The target is a bacteriophage protein from the Acinetobacter calcoaceticus/baumannii complex.

Target sequence: MLVFGYIETLDVIDSNGDKSQLEKCRIDSNEAVYTQGDLEGIHIGNMLIRTYSDGFTERFKIIGISGPTLIPGVKKIEVVEV

Starting antibody Fv, numbered sequentially along each chain: VH: EVQLVESGAEVKKPGSSVKVSCKASGDNFSRRLTSWVRQAPGQGLEWMGGIIPHLGTPNYAQKFQGRVTITADESTSTAYMELSSLRSEDTAVYYCARKERQRTGGSGYIRAMIVWGQGTTVTVSS VL: QSALTQPASVSGSLGQSVTISCTGSSSNIGAYGAVSWYQQHPGKAPNLMIYDSYRLSGVSNRFSGSKSGNTASLTISGLQAEDEADYYCSSLASLETYVFGGGTKLTVL

This is the structural model for those sequences.
């Protein structure tokens, strides 16, 4: 099922293994995450973890954080699913 | 469809190195994990390490850290595993395996080592 | 010793059911959830059968996977001679590394 709004919260694992969250995400593919959330403390090499309602997880490694998108307030996070 | 073809069998002396290749056909080489798994005669499977070529940095099982080097060449869609300081205990079949996605009936995907190479026998003897 | 513990062998008669266990910990199965099951016949590469509770295409519905806590189970019903093989479980050992169980030899009597 495609998620059309910016409603998902992803877990963030940083390079030290510390956990935080990134709110207001939209994931349409395994190549990018779009977010209206605050990127403070989130960097290339961090891991984003998506948990489905049935308990399965997807794990993404951040490979890039792009500047503005065409949608105000939305940032693109480039990822590789691991 | 993805296929993995490994290089031929090798006979090596203790203390030398071996480099096994794994050429992928089909899509997604750059963005999918290629793993290396070995199996000594009569023994179980051991995950050695793997690489997602786009990320460039391999990950290794602790047991092999320091002796194994895993690389990828995107221009030839070929992954490599090199094991150094060989001992007789390294005699084994070395498999490459590709982690792939296969859609389930719901919102999930199977994500496991679906495609396997034929295996490369490495014999280490004096 | 693998971080995933399987019995070394199990046996069953034609037509019966067997269950192969795979016990991990909160550091692997408990943390990451998904357990894969591979079948390996002598001289052949391993063949993925089950990812958690999902069968791969072409795998008989006699094979099923389940999990409770840190223990996964593979159940094979209606045993046939060709089910005689080695079976391995696998899980993430960290966010980017994997581990296999020690393997279970299934003998069909």
């Amino acid at each position: 099922m495609l998620v059309f709004g910016y409603i998902e919260t992803l877990d963030v694992i940083d390079s030290n293994g510390d956990k935080s969250q990134l709110e207001k995400c939209r994931i349409d593919s395994n190549e990018a995450v779009y977010t209206q959330g605050d990127l403070e403390g989130i960097h290339i090499g961090n891991m984003l973890i998506r948990t489905y309602s049935d308990g399965f997880t997807e794990r993404f490694k951040i490979i890039g954080i792009s500047g503005p998108t065409l949608i105000p307030g939305v940032k693109k996070i480039e990822v590789v699913e691991v | 469809e993805v296929q993995l073809v490994e290089s031929g069998a090798e006979v090596k002396k203790p203390g030398s190195s071996v480099k096994v290749s794994c050429k992928a056909s089909g899509d997604n080489f750059s963005r999918r994990l290629t793993s290396w798994v070995r199996q000594a005669p009569g023994q179980g499977l051991e995950w050695m390490g793997g690489i997602i070529p786009h990320l460039g940095t391999p990950n290794y099982a602790q047991k092999f850290q320091g002796r194994v080097t895993i690389t990828a060449d995107e221009s030839t869609s070929t992954a490599y595993m090199e094991l150094s300081s060989l001992r007789s205990e390294d005699t084994a079949v070395y498999y490459c395996a590709r982690k792939e996605r296969q859609r389930t009936g719901g919102s999930g995907y199977i994500r496991a080592m679906i495609v396997w190479g034929q295996g490369t026998t490495v014999t280490v003897s004096s | 010793q693998s971080a995933l513990t399987q019995p070394a062998s199990v046996s069953g008669s034609l037509g019966q059911s067997v269950t192969i266990s795979c016990t991990g910990s909160s550091s692997n199965i408990g943390a990451y959830g998904a357990v894969s099951w591979y079948q390996q016949h002598p001289g052949k590469a391993p063949n993925l059968m089950i990812y958690d509770s999902y069968r791969l295409s072409g795998v008989s519905n006699r094979f099923s996977g389940s999990k409770s806590g840190n223990t996964a189970s593979l159940t094979i019903s209606g045993l046939q001679a060709e089910d005689e093989a080695d079976y391995y479980c696998s899980s993430l050992a960290s966010l980017e590394t994997y581990v296999f169980g020690g393997g279970t030899k299934l003998t069909v009597l």

All structures and binding effects described here are predicted, not measured.

## Step 1: Three acids and a phenylalanine

The edits are heavy-chain S107→D + R111→D and light-chain Y54→F + L92→E. R111 forms salt bridges with target E58 and E81, L92 rests on target R59, and the other two make little contact. This variant is predicted to be a much weaker binder than the start. It has no reliable pose, but an acid at 111 probably turns attraction to the two glutamates into repulsion.

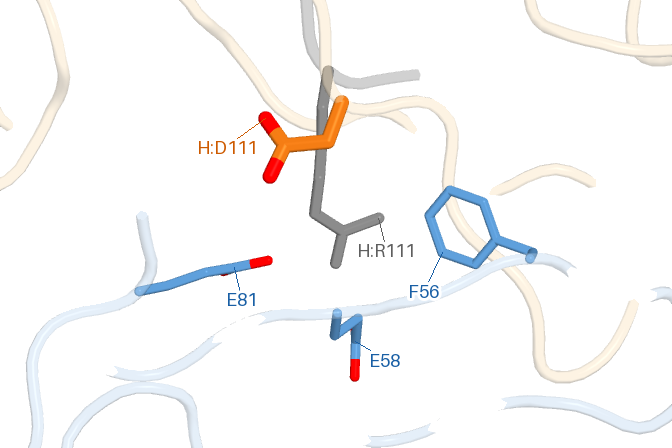
Heavy-chain R111→D near target F56, E58 and E81, with the old side chain gray, the new one orange and target residues blue. Here and below, any dashes link polar atoms that lie close in one sampled model; only those that persist from model to model count as bonds in the text.

## Step 2: Rings and a branch

Next come heavy-chain R31→Y + S107→H and light-chain L92→I + L95→F. R31 contacts target E31 and V79, both leucines touch target R59, and L95 also covers target I13, M47 and I49. Modelled binding falls far below the start. No dependable complex emerges; the reshaped side chains may fit poorly where the leucines sat.

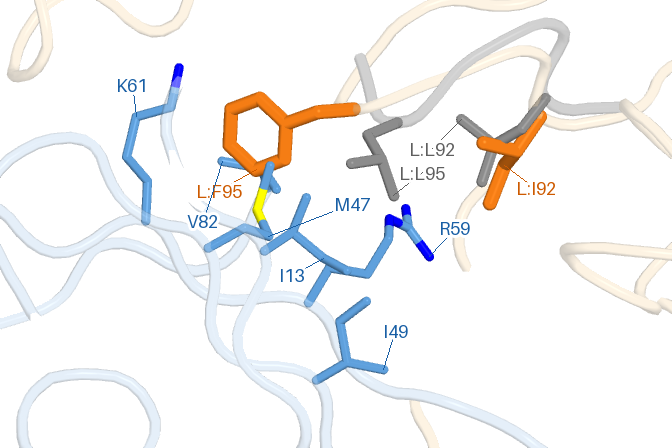
Light-chain L95→F + L92→I, overlaid on the earlier pose, with target I13, M47, I49, R59, K61 and V82.

## Step 3: A glycine in CDR-H3

Heavy-chain G108→R replaces a residue with no steady target contact. The predicted effect on binding is an improvement, making this the best design so far. R108 lies against target Y52 and F56 and forms a salt bridge with target D54. Pairing aromatic packing with charge apparently outweighs a new close approach between light-chain D52 and target D54.

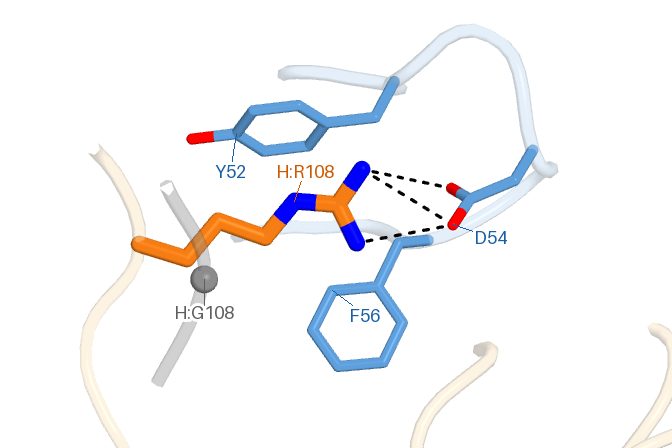
Heavy-chain G108→R with target Y52, D54 and F56.

## Step 4: Two hydrophobic replacements

Heavy-chain R108→I + light-chain L92→F changes that arginine and the leucine on target R59. With these edits, recognition is expected to deteriorate sharply. Both new residues keep their packing partners, but the bridge to target D54 disappears. Packing alone may be insufficient at 108, though F92 could share the blame.

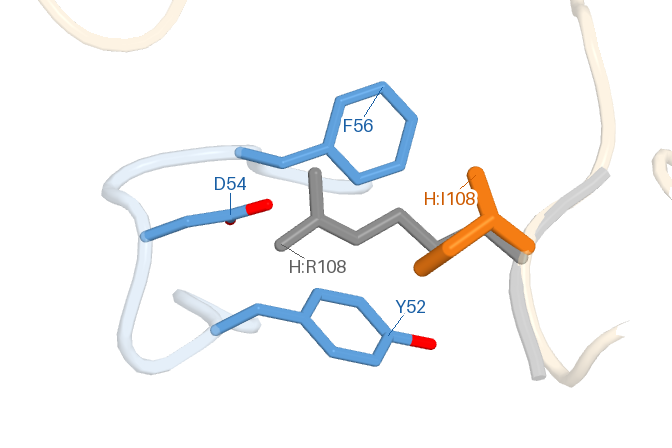
Heavy-chain R108→I with target Y52, D54 and F56.

## Step 5: Both first CDRs

In heavy-chain R31→E + light-chain Y32→T, the old arginine hydrogen-bonds to the target V79 backbone and the tyrosine grazes target T57. The variant is predicted to bind far more weakly than the best design so far. Its placement is uncertain, but the new acid may repel target E31.

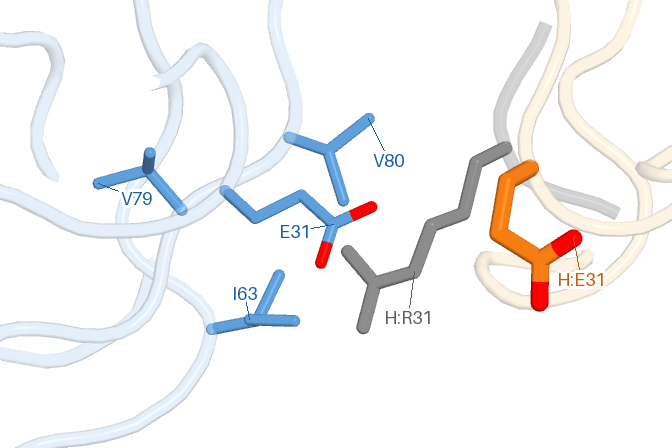
Heavy-chain R31→E, overlaid on the earlier pose, with target E31, I63, V79 and V80.

## Step 6: Charges and hydroxyls

Heavy-chain R108→H joins light-chain Y51→F + E96→F + Y98→L. R108 and E96 pair with target D54 and K61 respectively, Y51 touches target F56, and Y98 brushes target R59. Computed binding greatly underperforms the best design so far. There is no trustworthy pose, although losing two salt bridges is a plausible cause.

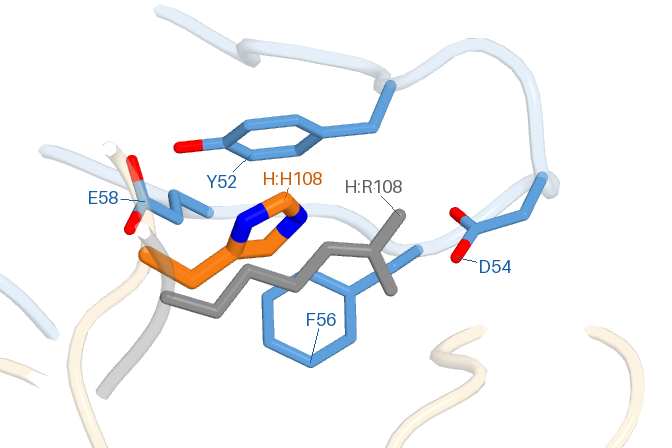
Heavy-chain R108→H with target Y52, D54, F56 and E58.

## Step 7: Polar light-chain edits

Light-chain Y32→Q + L92→D alters residues beside target T57 and R59. The predicted effect is a large reduction in binding, with no settled pose. An aspartate near an arginine looks attractive, but it may not repay the loss of leucine's nonpolar packing.

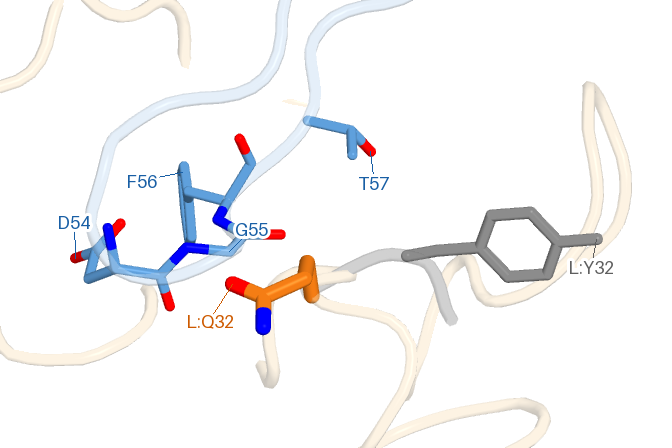
Light-chain Y32→Q, overlaid on the earlier pose, with target D54, G55, F56 and T57.

## Step 8: Two basic replacements

Heavy-chain R108→K + light-chain Y98→R changes the contact with target Y52, D54 and F56, and a glancing one with target R59. Recognition is expected to deteriorate severely. The pose is unresolved. Lysine lacks arginine's flat guanidinium group, and R98 may repel target R59, so either could be responsible.

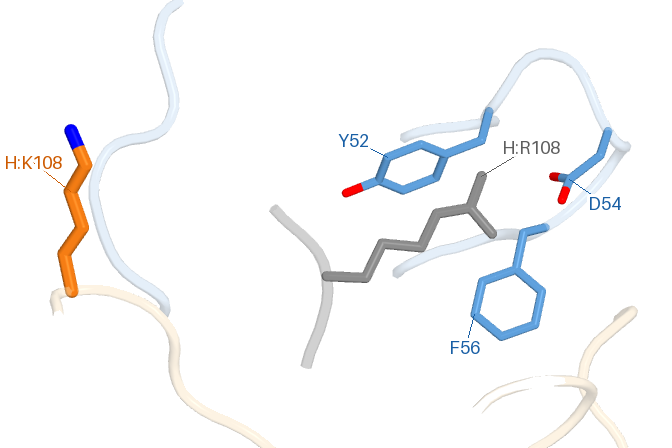
Heavy-chain R108→K, overlaid on the earlier pose, with target Y52, D54 and F56.

## Step 9: A leucine isomer

Light-chain L95→I stands alone. Here L95 sits against target M47, I49 and R59, with a backbone hydrogen bond to the last. The variant is a far weaker predicted binder than the best design so far and cannot be placed reliably. Hydrophobicity hardly changes, so branching nearer the backbone probably spoils the fit.

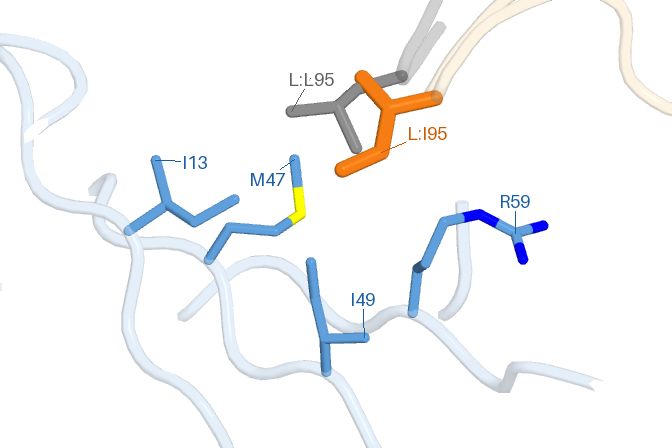
Light-chain L95→I with target I13, M47, I49 and R59.

## Step 10: Glycine and proline

In light-chain G33→D + L92→P, the glycine skims target G55 and F56, and the leucine meets target R59. Modelled binding trails the best design so far by a wide margin. No clear pose results; both edits restrict the backbone and may distort their loops.

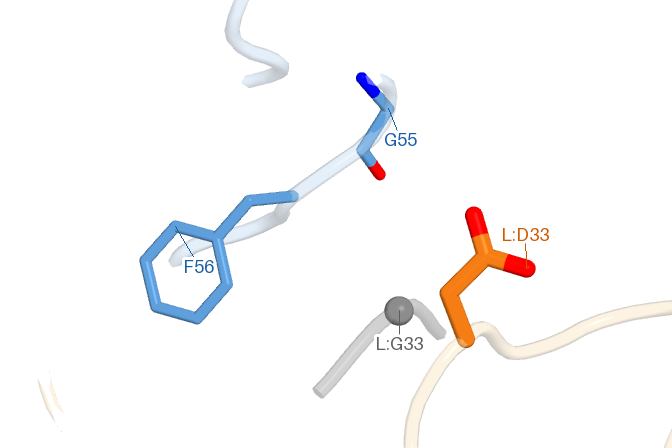
Light-chain G33→D with target G55 and F56.

## Step 11: Three neighbours in CDR-H3

Heavy-chain G106→E + S107→D + R108→G accompanies light-chain Y98→T. Only R108 has substantial contacts, with target Y52, D54 and F56. The computed effect is a steep reduction in binding. The complex is poorly defined, but removing the arginine and adding acids probably sets this loop against target D54.

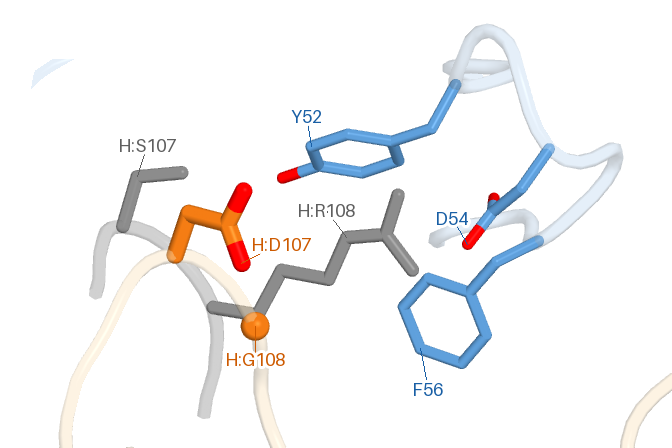
Heavy-chain R108→G + S107→D with target Y52, D54 and F56.

## Step 12: Four aliphatic residues

The edits are heavy-chain R31→L + H54→L + S107→I and light-chain G33→V. R31 bonds to the target V79 backbone, H54 leans on target I63, and the others touch only lightly. Recognition is predicted to deteriorate. I107 gains packing with target Y52, but L31, L54 and V33 only graze the target, so the lost contacts seem to matter more.

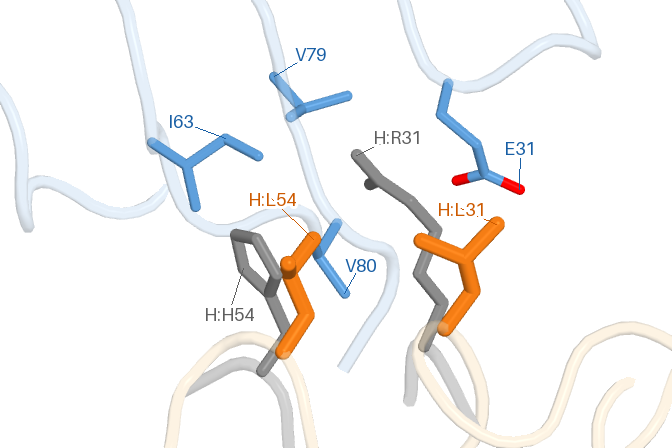
Heavy-chain R31→L + H54→L with target E31, I63, V79 and V80.

## Step 13: Two CDR-H3 arginines

Heavy-chain R101→K + R111→N comes with light-chain A34→L + Y98→F. R101 touches target N30, R111 bridges target E58 and E81, A34 meets target F56, and Y98 brushes target R59. This variant is a stronger predicted binder and becomes the best design so far.

K101 now pairs with target E81, which N111 packs against. L34 and F98 make little contact, but heavy-chain I110 and light-chain Y54 close onto target F56, and heavy-chain R31 bridges to target E31. This repacking may offset the lost bridge to target E58, though no single edit can take the credit.

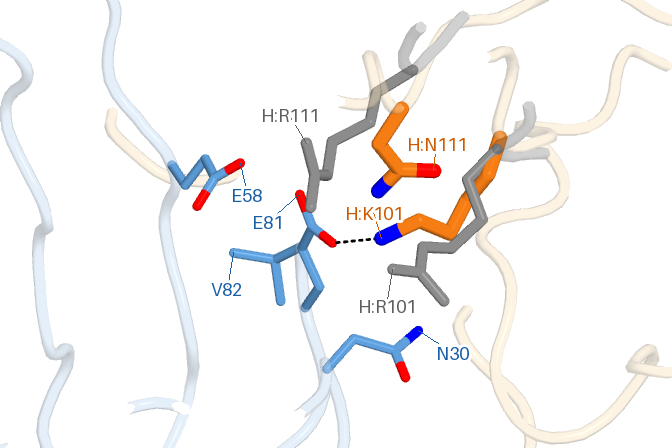
Heavy-chain R111→N + R101→K with target N30, E58, E81 and V82.

## Step 14: Lysines, valine and proline

Heavy-chain R32→K + I52→V + N111→K joins light-chain Y32→P. I52 covers target V80 and V82, N111 touches target E81, and the others make little contact. Computed binding heavily underperforms the best design so far.

K111 bridges target E58 and E81, and P32 meets target G55 and F56. However, V52 scarcely reaches target V80, and heavy-chain I110 leaves target F56. Added salt bridges apparently need not compensate for lost packing.

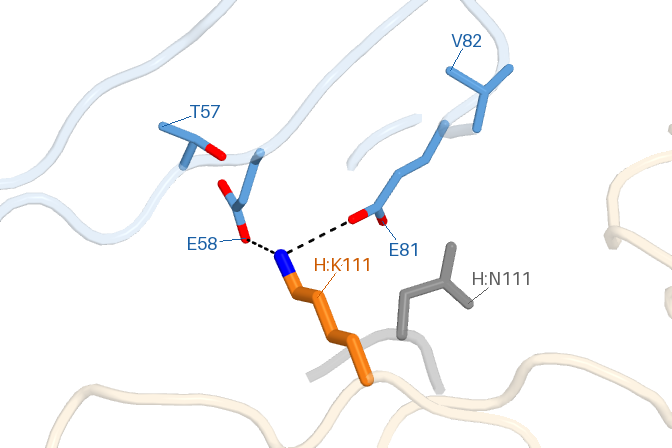
Heavy-chain N111→K with target T57, E58, E81 and V82.

## Step 15: Two reversions

Heavy-chain K101→R + light-chain F98→Y replaces a lysine paired with target E81 and a phenylalanine lacking steady contact. The predicted effect is an improvement, and both edits enter the best design so far. R101 keeps the salt bridge while reaching target N30, and Y98 hydrogen-bonds to target R59, presumably through its hydroxyl. Heavy-chain H54 also settles on target I63 and V80. Either edit could drive the gain.

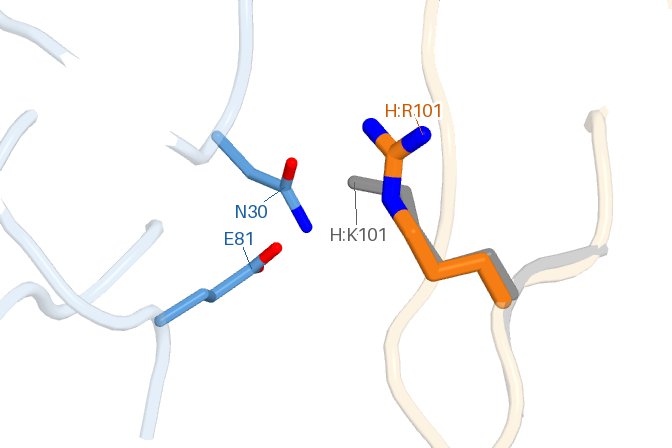
Heavy-chain K101→R with target N30 and E81.

## Step 16: Tyrosine to arginine

Light-chain Y98→R changes only that hydrogen-bond partner of target R59. Recognition is expected to deteriorate greatly. R98 merely brushes target V82, and both its own bond and the light-chain L95 backbone bond to target R59 are gone. Repulsion between the arginines is a likely contributor.

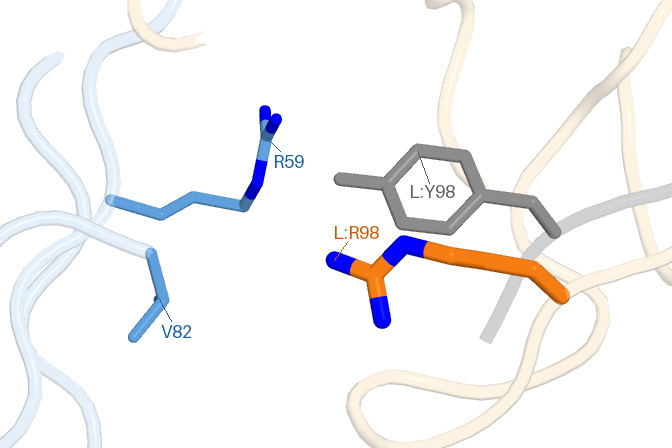
Light-chain Y98→R with target R59 and V82.

## Step 17: Glutamate to alanine

Light-chain E96→A shortens a residue that lies against target M47 and pairs with target K61. The variant is predicted to bind much more weakly than the best design so far. Alanine keeps only a faint touch on K61, suggesting that glutamate's charge and reach matter.

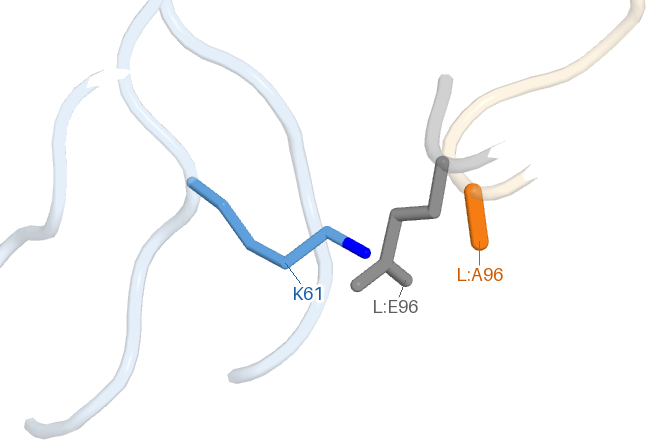
Light-chain E96→A with target K61, the old binder overlaid on the new pose.

## Step 18: Arginines beside target N30

Heavy-chain R31→Y + R101→A replaces two residues that contact target N30. R31 also meets target E31 and V79, while R101 bridges to target E81. Modelled binding falls far short of the best design so far. No credible pose remains, plausibly because this polar network is lost.

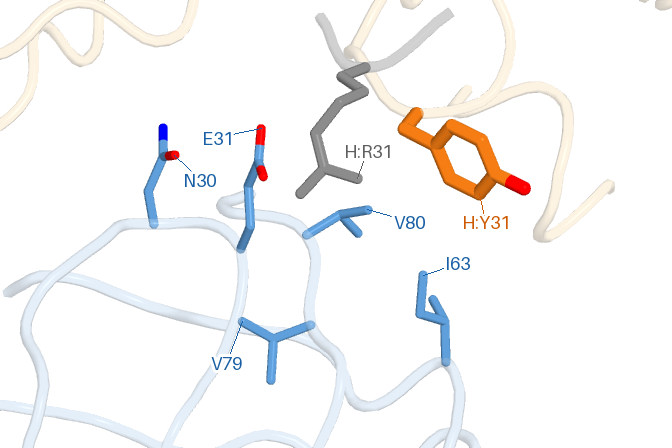
Heavy-chain R31→Y with target N30, E31, I63, V79 and V80.

## What the predictions favor

The overall best comes from step 15 and is predicted to bind far better than the start. Its net edits are heavy-chain G108→R + R111→N and light-chain A34→L.

Final design: VH: EVQLVESGAEVKKPGSSVKVSCKASGDNFSRRLTSWVRQAPGQGLEWMGGIIPHLGTPNYAQKFQGRVTITADESTSTAYMELSSLRSEDTAVYYCARKERQRTGGSRYINAMIVWGQGTTVTVSS VL: QSALTQPASVSGSLGQSVTISCTGSSSNIGAYGLVSWYQQHPGKAPNLMIYDSYRLSGVSNRFSGSKSGNTASLTISGLQAEDEADYYCSSLASLETYVFGGGTKLTVL

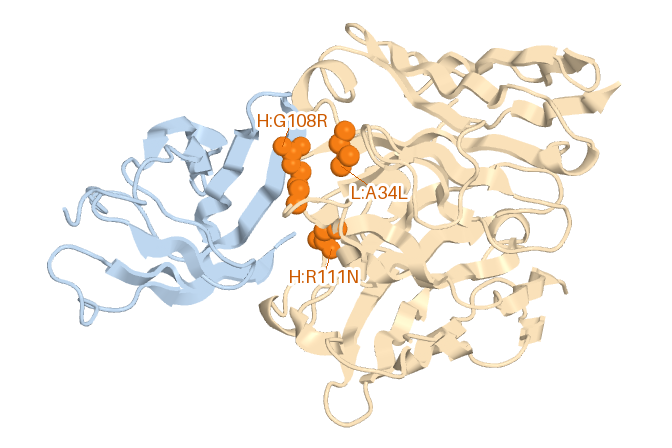
The final complex, with the target pale blue, the binder pale orange and side chains that differ from the start as orange spheres.

On the heavy chain, the predictions favor arginine at 108 for target Y52, D54 and F56. Evidence from combined edits also supports arginines at 31 and 101 near target N30, E31 and E81, isoleucine at 52 over target V80 and V82, and neutral asparagine at 111. Heavy-chain I110 and light-chain Y51 and Y54 supply packing around target F56.

On the light chain, single edits support leucine at 95 against target I13 and M47, glutamate at 96 for target K61, and tyrosine at 98 for target R59. Leucine also seems preferred at 92, though it is never changed alone.

The predictions disfavor like charges facing each other, removal of the bridges to target D54 and K61, and reshaping of well-fitted hydrophobic side chains, even from leucine to isoleucine.